# Substitutions in a minibinder against a cupin protein

The target is a cupin domain-containing protein from Minwuia.

Target sequence: MAMTEHARATADACYMIDTGAQRFRAHDTADFWPKMMAGEIEGEALVSFFRMESDFPHWEMHPEGDELFVLHSGEIKVVLEQDGAETVFRLKARQTCVIPRGAWHFAYCVAPGDLTVITFGEGTQHRAVDGAPGTAA

Starting binder sequence: EKINVEREIESFDHRGHRVYAVRETYTDAEGRRREYVPGLVVINIDRPELMPALVFFEPEVSEEILRSEADIRRWVDEYVLR

Backbone model:
């Protein structure tokens, strides 16, 4: 890791927001997700950057906070499930949307593009695509 | 409930992806040592910008279907990389 790099490619970094310290804490993308799953990451919110070339791998729900999508290019179709209701809408280049806390959500990739996601992700749950055994959901 | 929880991250490469398995050992309510995989992370090695697959498992199910690396490889083939 080159500790003197000031500019980071979005493919290489994500950032935890630590509101108490008023800091953005950089993490290498390659190391982040397994460390987060193992409970080694602290912070209130995550800023992540994805290239969308396929559908989301699973449904997600964030019980303790909202999630913001910022789509820079391409197009996705967002599906929300909350309170027994389904909402479906398209998100196009240079549009944003808020995924409300408690909503299960999924997205289809309509056209490839770049997506920034900001997540208050404490307690995030995942629901596998139909037929996957053993997953929580 | 779980007592004396220990965690270990293991990884292996599979079909151009790196699979991380979080392996957890704990003592159950009956005093037995149990071991399972609470979660998997699957990342495309050459495309770190793509969205990772994150999968969480319940202990009793994981203990039956994800006992070995070979089991994990089969599961990933069927449900993540299919």
């Amino acid at each position: 890791m080159a500790m003197t790099e000031h500019a980071r490619a979005t493919a290489d970094a994500c950032y935890m927001i630590d509101t108490g310290a008023q800091r953005f804490r950089a993490h290498d993308t390659a190391d982040f997700w397994p460390k987060m799953m193992a409970g080694e990451i602290e912070g209130e919110a995550l800023v992540s950057f994805f290239r969308m070339e396929s559908d989301f791998p699973h449904w997600e729900m964030h019980p303790e906070g909202d999630e913001l999508f910022v789509l820079h290019s391409g197009e996705i179709k967002v599906v929300l499930e909350q309170d027994g209701a389904e909402t479906v809408f398209r998100l196009k280049a240079r549009q944003t949307c808020v995924i409300p806390r408690g909503a299960w959500h999924f997205a289809y990739c309509v056209a490839p593009g770049d997506l920034t996601v900001i997540t208050f992700g404490e307690g995030t749950q995942h629901r596998a695509v139909d037929g996957a055994p053993g997953t929580a959901a | 409930e779980k007592i004396n929880v220990e965690r270990e991250i293991e990884s292996f490469d599979h079909r151009g992806h790196r699979v991380y398995a979080v392996r957890e050992t704990y003592t159950d309510a009956e005093g037995r040592r149990r071991e399972y995989v609470p979660g998997l992370v699957v990342i495309n090695i050459d495309r770190p910008e793509l969205m990772p697959a994150l999968v969480f498992f319940e202990p009793e199910v994981s203990e039956e279907i994800l006992r070995s690396e070979a089991d994990i490889r089969r599961w990933v083939d069927e449900y993540v990389l299919r």

Every structure and outcome here is a computed prediction, and none has been tested in the laboratory.

## Candidate 1

Q: What does Pro48Tyr + Ile65Val do to the starting binder?

A: It scores far below the start. Both original residues only graze the target. The new loop tyrosine rests against target Ala30, while Val65, in the first helix, makes no lasting contact. Packing against target Pro34, Met37 and Ala132 is reduced elsewhere. Either substitution could be responsible.

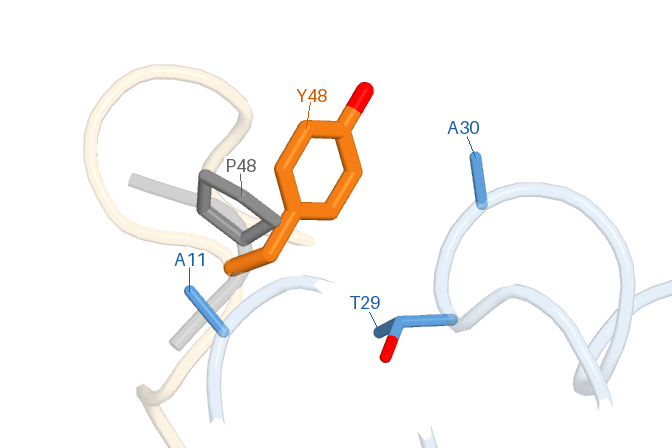
Pro48Tyr, with the old side chain gray, the new one orange, and target Ala11, Thr29 and Ala30 blue. Dashes in these pictures mark polar contacts in a single prediction; the text follows the consensus of the predictions, so the two can differ.

## Candidate 2

Q: How does the loop substitution Arg47Gly fare?

A: Predicted binding is far weaker. Arg47 forms a salt bridge with target Glu53, which glycine cannot replace. Nearby binder Glu49 also loses its backbone hydrogen bond with target Arg51, suggesting that the arginine helps hold this loop in place.

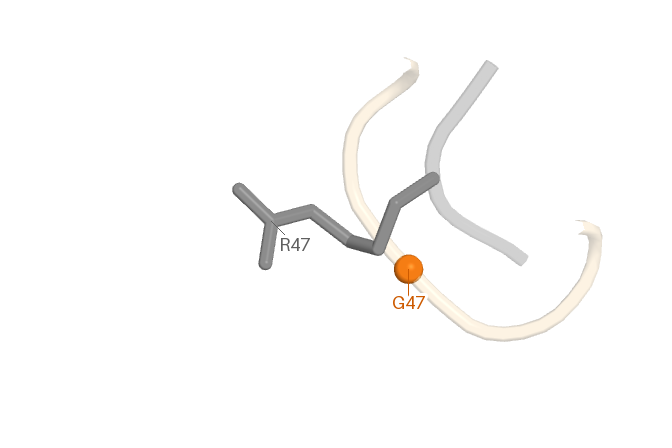
Arg47Gly, with the old binder overlaid on the new pose.

## Candidate 3

Q: What follows from Phe56Ala, in the binder's fourth strand?

A: It scores about level with the start, which remains the current lead. Binder Phe56 lies against target Met37 and His126 and shares a backbone hydrogen bond with Ala136. Alanine only brushes the target, so the ring appears dispensable.

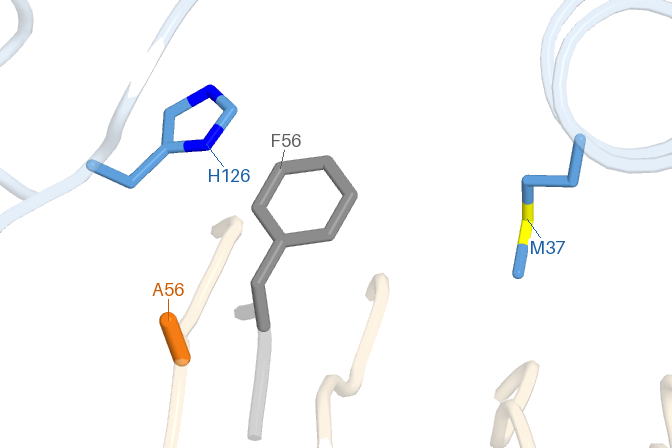
Phe56Ala beside target Met37 and His126.

## Candidate 4

Q: And Phe56Ser, at the same position?

A: This scores above the start and becomes the current lead. Serine gives up the ring's packing but, unlike alanine, keeps the backbone hydrogen bond with target Ala136. Target Met37 gains binder Ile9 and Tyr20 as partners while losing Leu54. A small polar residue may suit a site where the backbone makes the bond.

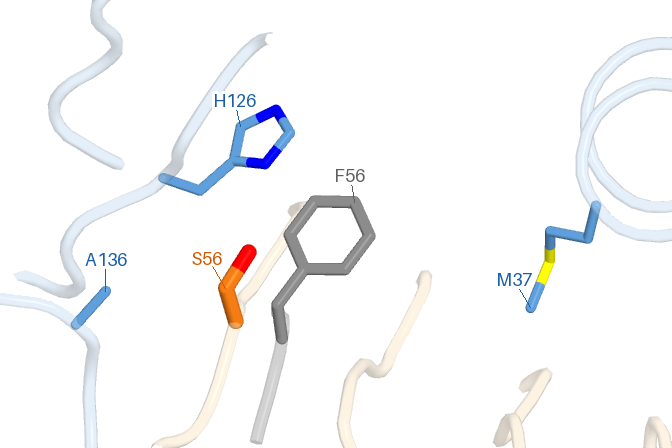
Phe56Ser with target Met37, His126 and Ala136.

## Candidate 5

Q: With Ser56 retained, what does Val19Ile + Tyr79His do?

A: Predicted binding is stronger, and both substitutions join the current lead. In the second helix, Tyr79 touches target Ala132 and Pro133; histidine keeps the Ala132 contact and adds a hydrogen bond to Asp130. Binder Arg7 also engages target Ala38. Position 19 has no lasting target contact in either form, so histidine is the more obvious explanation, but neither substitution is tested alone.

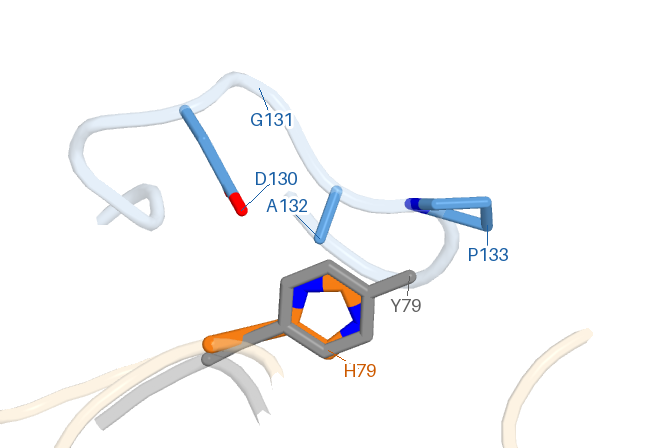
Tyr79His with target Asp130, Gly131, Ala132 and Pro133.

## Candidate 6

Q: How does Ser56His + Ile65Asn compare with the current lead?

A: It scores below it. In the current lead, Ser56 hydrogen-bonds to the backbone of target His126. Here histidine only skims that residue, Asn65 loses isoleucine's faint contact with target Pro133, and the binder shifts on the target. The pair alone cannot tell us which substitution matters.

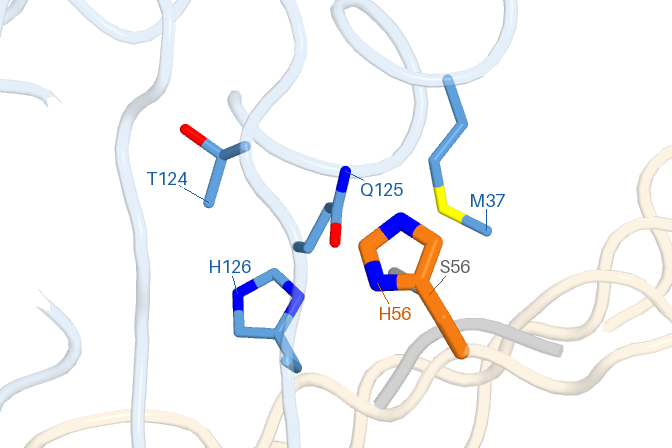
Ser56His near target Met37, Thr124, Gln125 and His126.

## Candidate 7

Q: What happens with Val41Phe, in the third strand?

A: By the model, the design is far less likely to bind. Valine fits against Trp33, Pro34 and Met37 on a target helix. Phenylalanine loses Pro34, and binder Arg7 lets go of target Ala38. The ring is probably too bulky for this snug site.

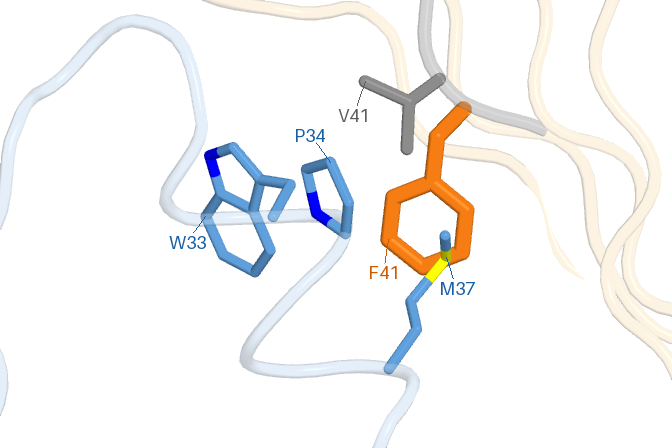
Val41Phe with target Trp33, Pro34 and Met37.

## Candidate 8

Q: What does Ser56His do on its own?

A: Predicted binding is essentially unchanged, and the current lead keeps serine. Histidine preserves the bonds to the backbone of target His126, adds one to its side chain, and touches Met37 and Gln125, all without evident benefit. This points to Ile65Asn, alone or in combination, as the trouble in candidate 6.

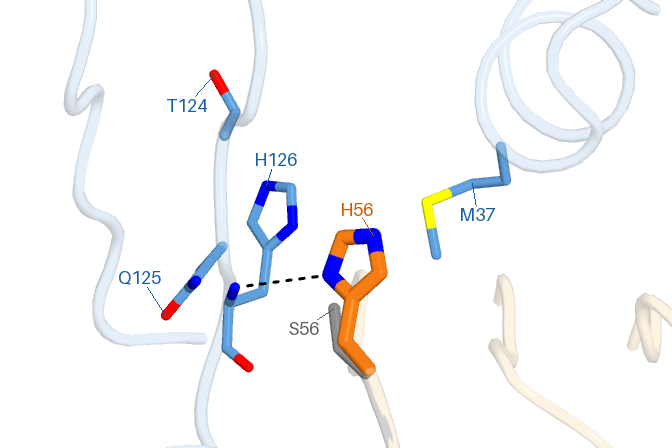
Ser56His alongside target Met37, Thr124, Gln125 and His126.

## Candidate 9

Q: Where does Ser56Glu + Glu64Arg land?

A: It scores below the current lead. Glutamate still hydrogen-bonds to target His126, but serine's backbone-to-backbone pairing is gone. Position 64, in the first helix, has no stable target contact with either charge. The lost pairing may matter, though the charge reversal could also act indirectly.

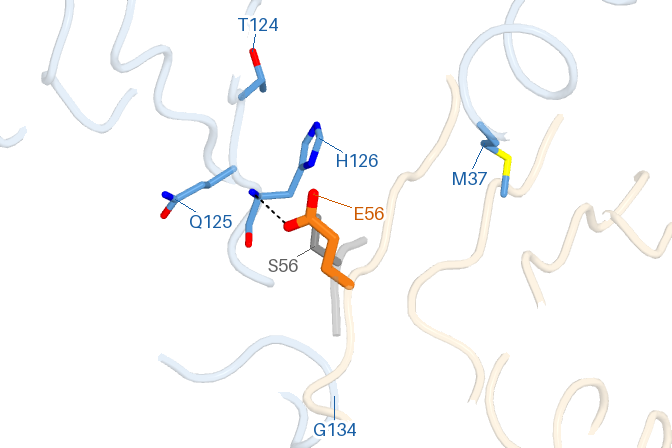
Ser56Glu with target Met37, Gln125, His126 and Gly134.

## Candidate 10

Q: What is the effect of Leu54Asn, in the fourth strand?

A: Predicted binding is weaker. Leucine nestles among target Trp33, Met37, His58 and His126. Asparagine keeps both histidine contacts, including the backbone's hydrogen bond to His58, but loses Trp33 and Met37. A polar amide seems a poor partner for those hydrophobic side chains.

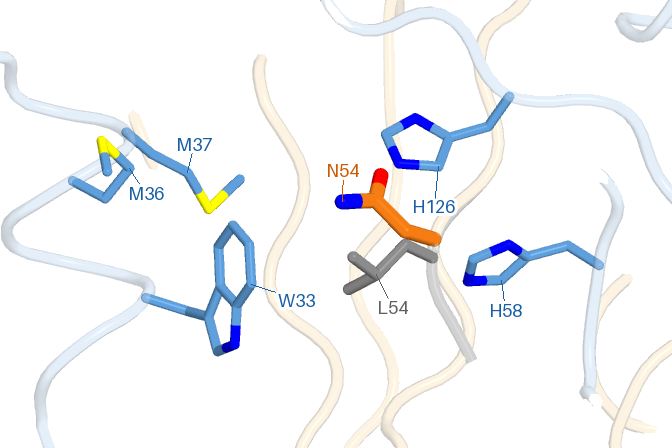
Leu54Asn among target Trp33, Met37, His58 and His126.

## Candidate 11

Q: What about Met51Phe, in the binder loop?

A: The candidate scores far below the current lead. Methionine contacts target Phe50, Phe56, Pro57 and His58; phenylalanine keeps the first three and trades His58 for Met52. Both side chains are hydrophobic, so shape is the likelier issue: a flexible chain may settle where a rigid ring cannot.

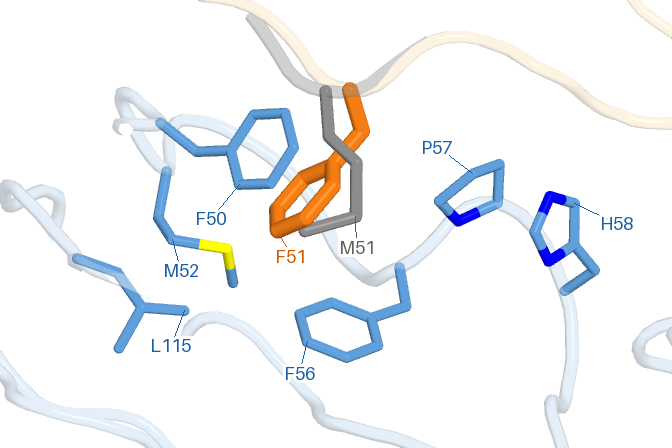
Met51Phe among target Phe50, Met52, Phe56, Pro57 and His58.

## Candidate 12

Q: How does the design respond to Tyr20Arg, in the second strand?

A: Predicted binding is much weaker. Arginine keeps tyrosine's contact with target Pro34 and adds a salt bridge to Asp31. However, binder Leu54 parts from target Met37, and binder Ser56 loses its backbone pairing with target His126. The new charge pair apparently cannot replace an aromatic ring against proline.

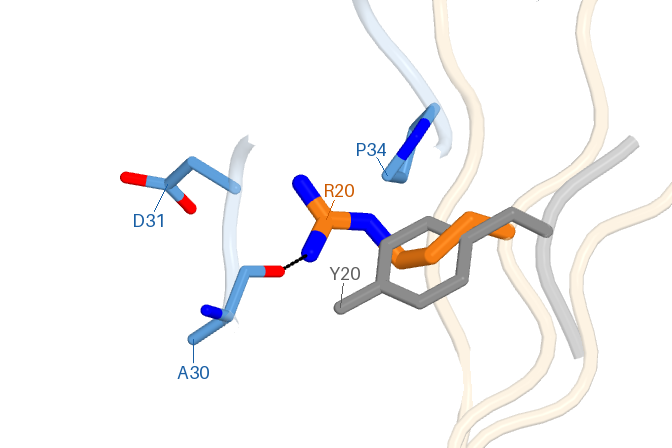
Tyr20Arg beside target Ala30, Asp31 and Pro34.

## Candidate 13

Q: What comes of Ile9Met + Phe57Glu?

A: The model finds it less likely to bind. Ile9, in the first strand, covers target Pro34, Lys35 and Ala38, whereas methionine touches Pro34 and Met37. Glu57 loses the phenylalanine's packing against target Gly134, and the binder shifts position. Lost nonpolar contact at either site could explain the result.

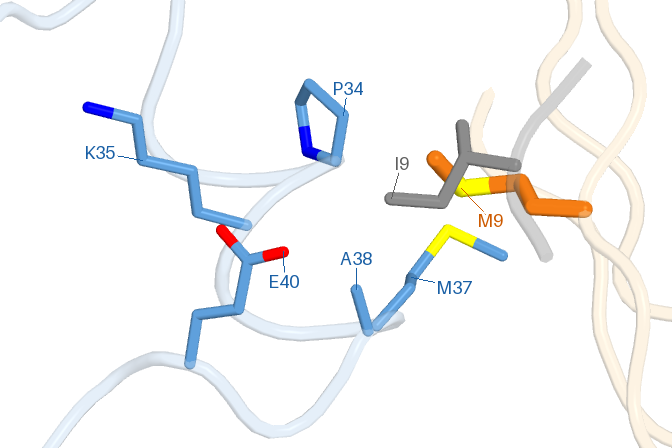
Ile9Met with target Pro34, Lys35, Met37 and Ala38.

## Candidate 14

Q: What does Pro52Asp + Ala53Val do where the loop meets the fourth strand?

A: It scores far below the current lead. Proline sits against target Trp33 and Phe50, with a backbone hydrogen bond to His58. Aspartate hydrogen-bonds to Trp33 but loses the other two partners. Valine, like alanine, touches target Pro57. Placing a charge beside aromatic rings is plausibly costly, although its effect is not isolated.

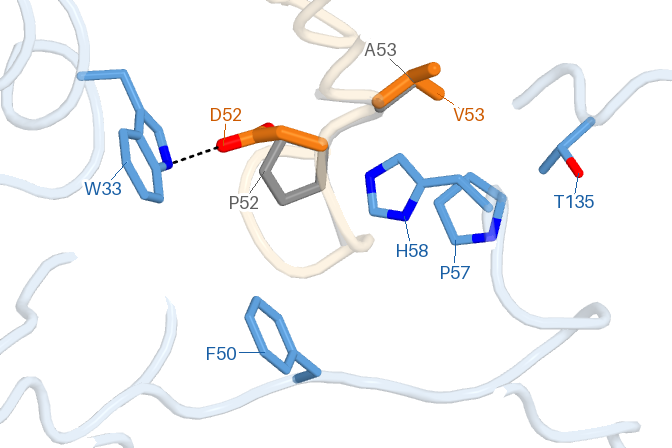
Pro52Asp + Ala53Val with target Trp33, Phe50, Pro57 and His58.

## Candidate 15

Q: Back at binder position 54, how does Leu54Trp fare?

A: Predicted binding is weaker. Tryptophan keeps all of leucine's target partners, so the local contacts do not explain the drop. Taken with Leu54Asn, it suggests that the site prefers a hydrophobic side chain of moderate size.

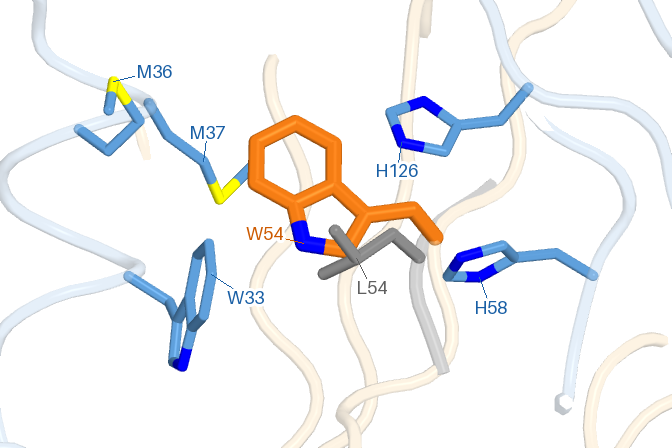
Leu54Trp among target Trp33, Met37, His58 and His126.

## Candidate 16

Q: What happens with Ser56Gly?

A: It scores below the current lead. Serine's hydrogen bonds to target His126 give way to glancing contacts. Since alanine is tolerated in place of the original phenylalanine, small size alone is an unlikely cause; glycine's flexibility may loosen the strand.

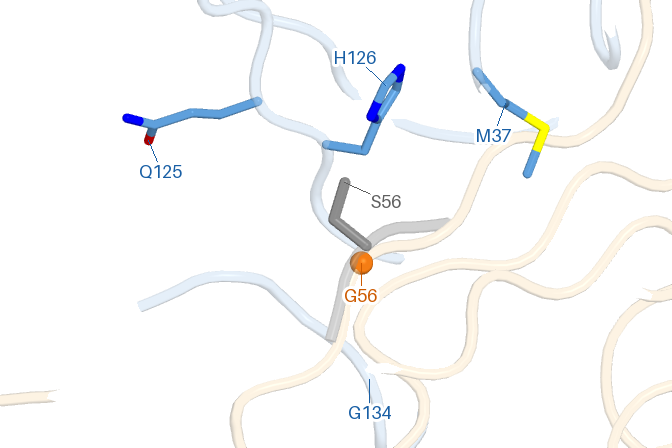
Ser56Gly near target Met37, Gln125, His126 and Gly134.

## Candidate 17

Q: How does Ile9Arg compare?

A: By the model, binding is less likely. Arginine still touches target Pro34 and Ala38 and gains a salt bridge with Glu40, but loses Lys35. Binder Phe57 also leaves target Gly134. Compact, branched isoleucine may fit this helix surface better than a long charged chain.

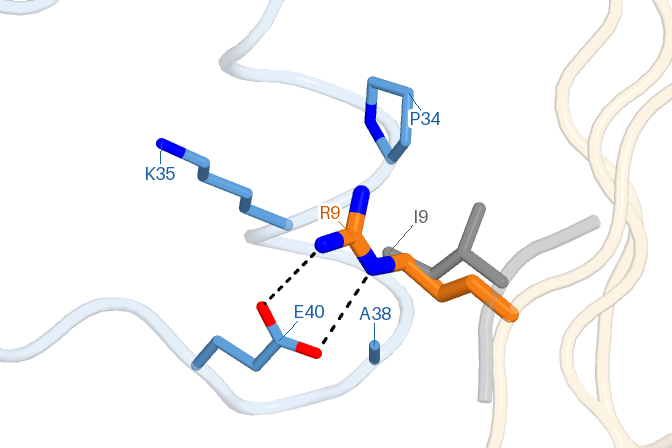
Ile9Arg with target Pro34, Lys35, Ala38 and Glu40.

## Candidate 18

Q: What does Pro38Tyr do in the third strand?

A: Predicted binding is stronger, making this the current lead. Proline has no lasting target contact, while tyrosine reaches target Met37. The added packing may help, as may removing a proline from a strand. The gain comes despite lost hydrogen bonds from binder Arg7 and Ser56 to the backbones of target Ala38 and His126, respectively.

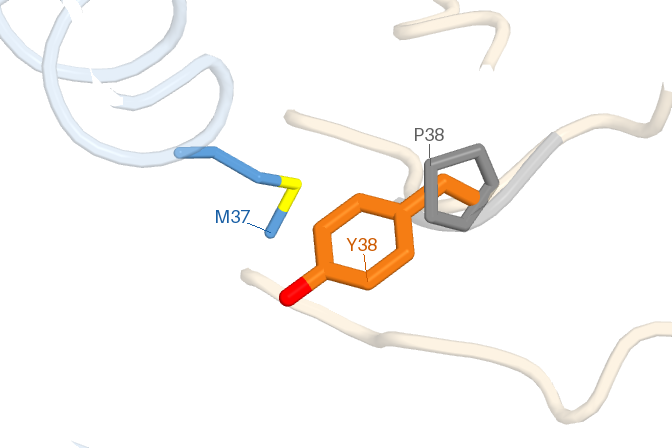
Pro38Tyr beside target Met37.

## Candidate 19

Q: With Tyr38 retained, what follows from Arg7Leu + Leu50Lys?

A: The pair scores below the current lead. Leu7 still touches target Ala38 but cannot make the hydrogen bond that Arg7 now donates to the backbone of target Met37. In the loop, Leu50 lies against target Arg51 and Glu53, whereas lysine makes only fleeting contact, perhaps repelled by Arg51. Either loss could contribute.

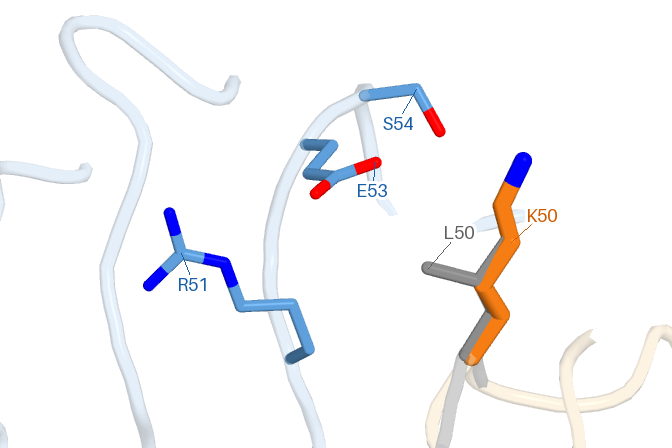
Leu50Lys near target Arg51, Glu53 and Ser54.

## What this target wants

The best design is candidate 18, which carries Val19Ile + Pro38Tyr + Phe56Ser + Tyr79His. It scores far above the start, and its interface is predicted with confidence.

Final binder sequence: EKINVEREIESFDHRGHRIYAVRETYTDAEGRRREYVYGLVVINIDRPELMPALVSFEPEVSEEILRSEADIRRWVDEHVLR

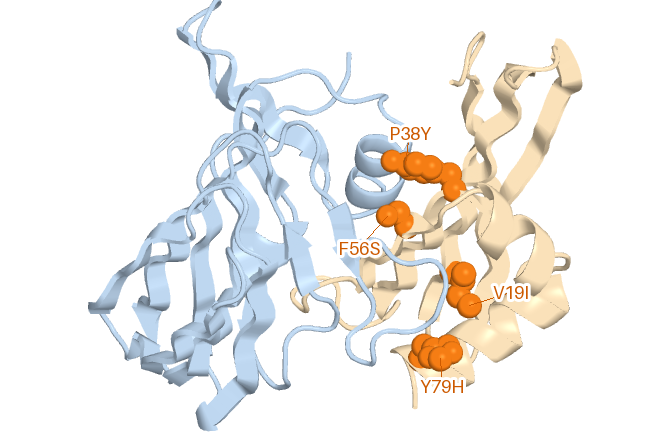
The final complex, with the target pale blue, the binder pale orange, and side chains that differ from the start as orange spheres.

The predictions favor well-fitted hydrophobic cover for the target helix from Trp33 to Ala38. Binder Ile9, Val22, Val41 and Leu54 supply compact aliphatic side chains, Tyr20 and Tyr38 supply rings, and Arg7 adds a hydrogen bond to the target backbone.

In the binder loop, they favor a positive Arg47 opposite target Glu53, backbone pairing between Glu49 and target Arg51, and nonpolar Leu50, Met51 and Pro52. Near the target's C-terminus, binder Phe57, Val61 and Trp75 provide packing, Glu58 pairs with the backbone of target Gly134, and His79, introduced together with Ile19, bonds to target Asp130. Binder position 56 does best with an uncharged polar residue, serine or histidine, although it holds no steady contact in the final complex.

The predictions disfavor larger rings at binder positions 41, 51 and 54, glycine at 47 or 56, and polar or charged replacements at 9, 20 and 54. At positions 9 and 20, even a new salt bridge does not make up for the side chain it displaces.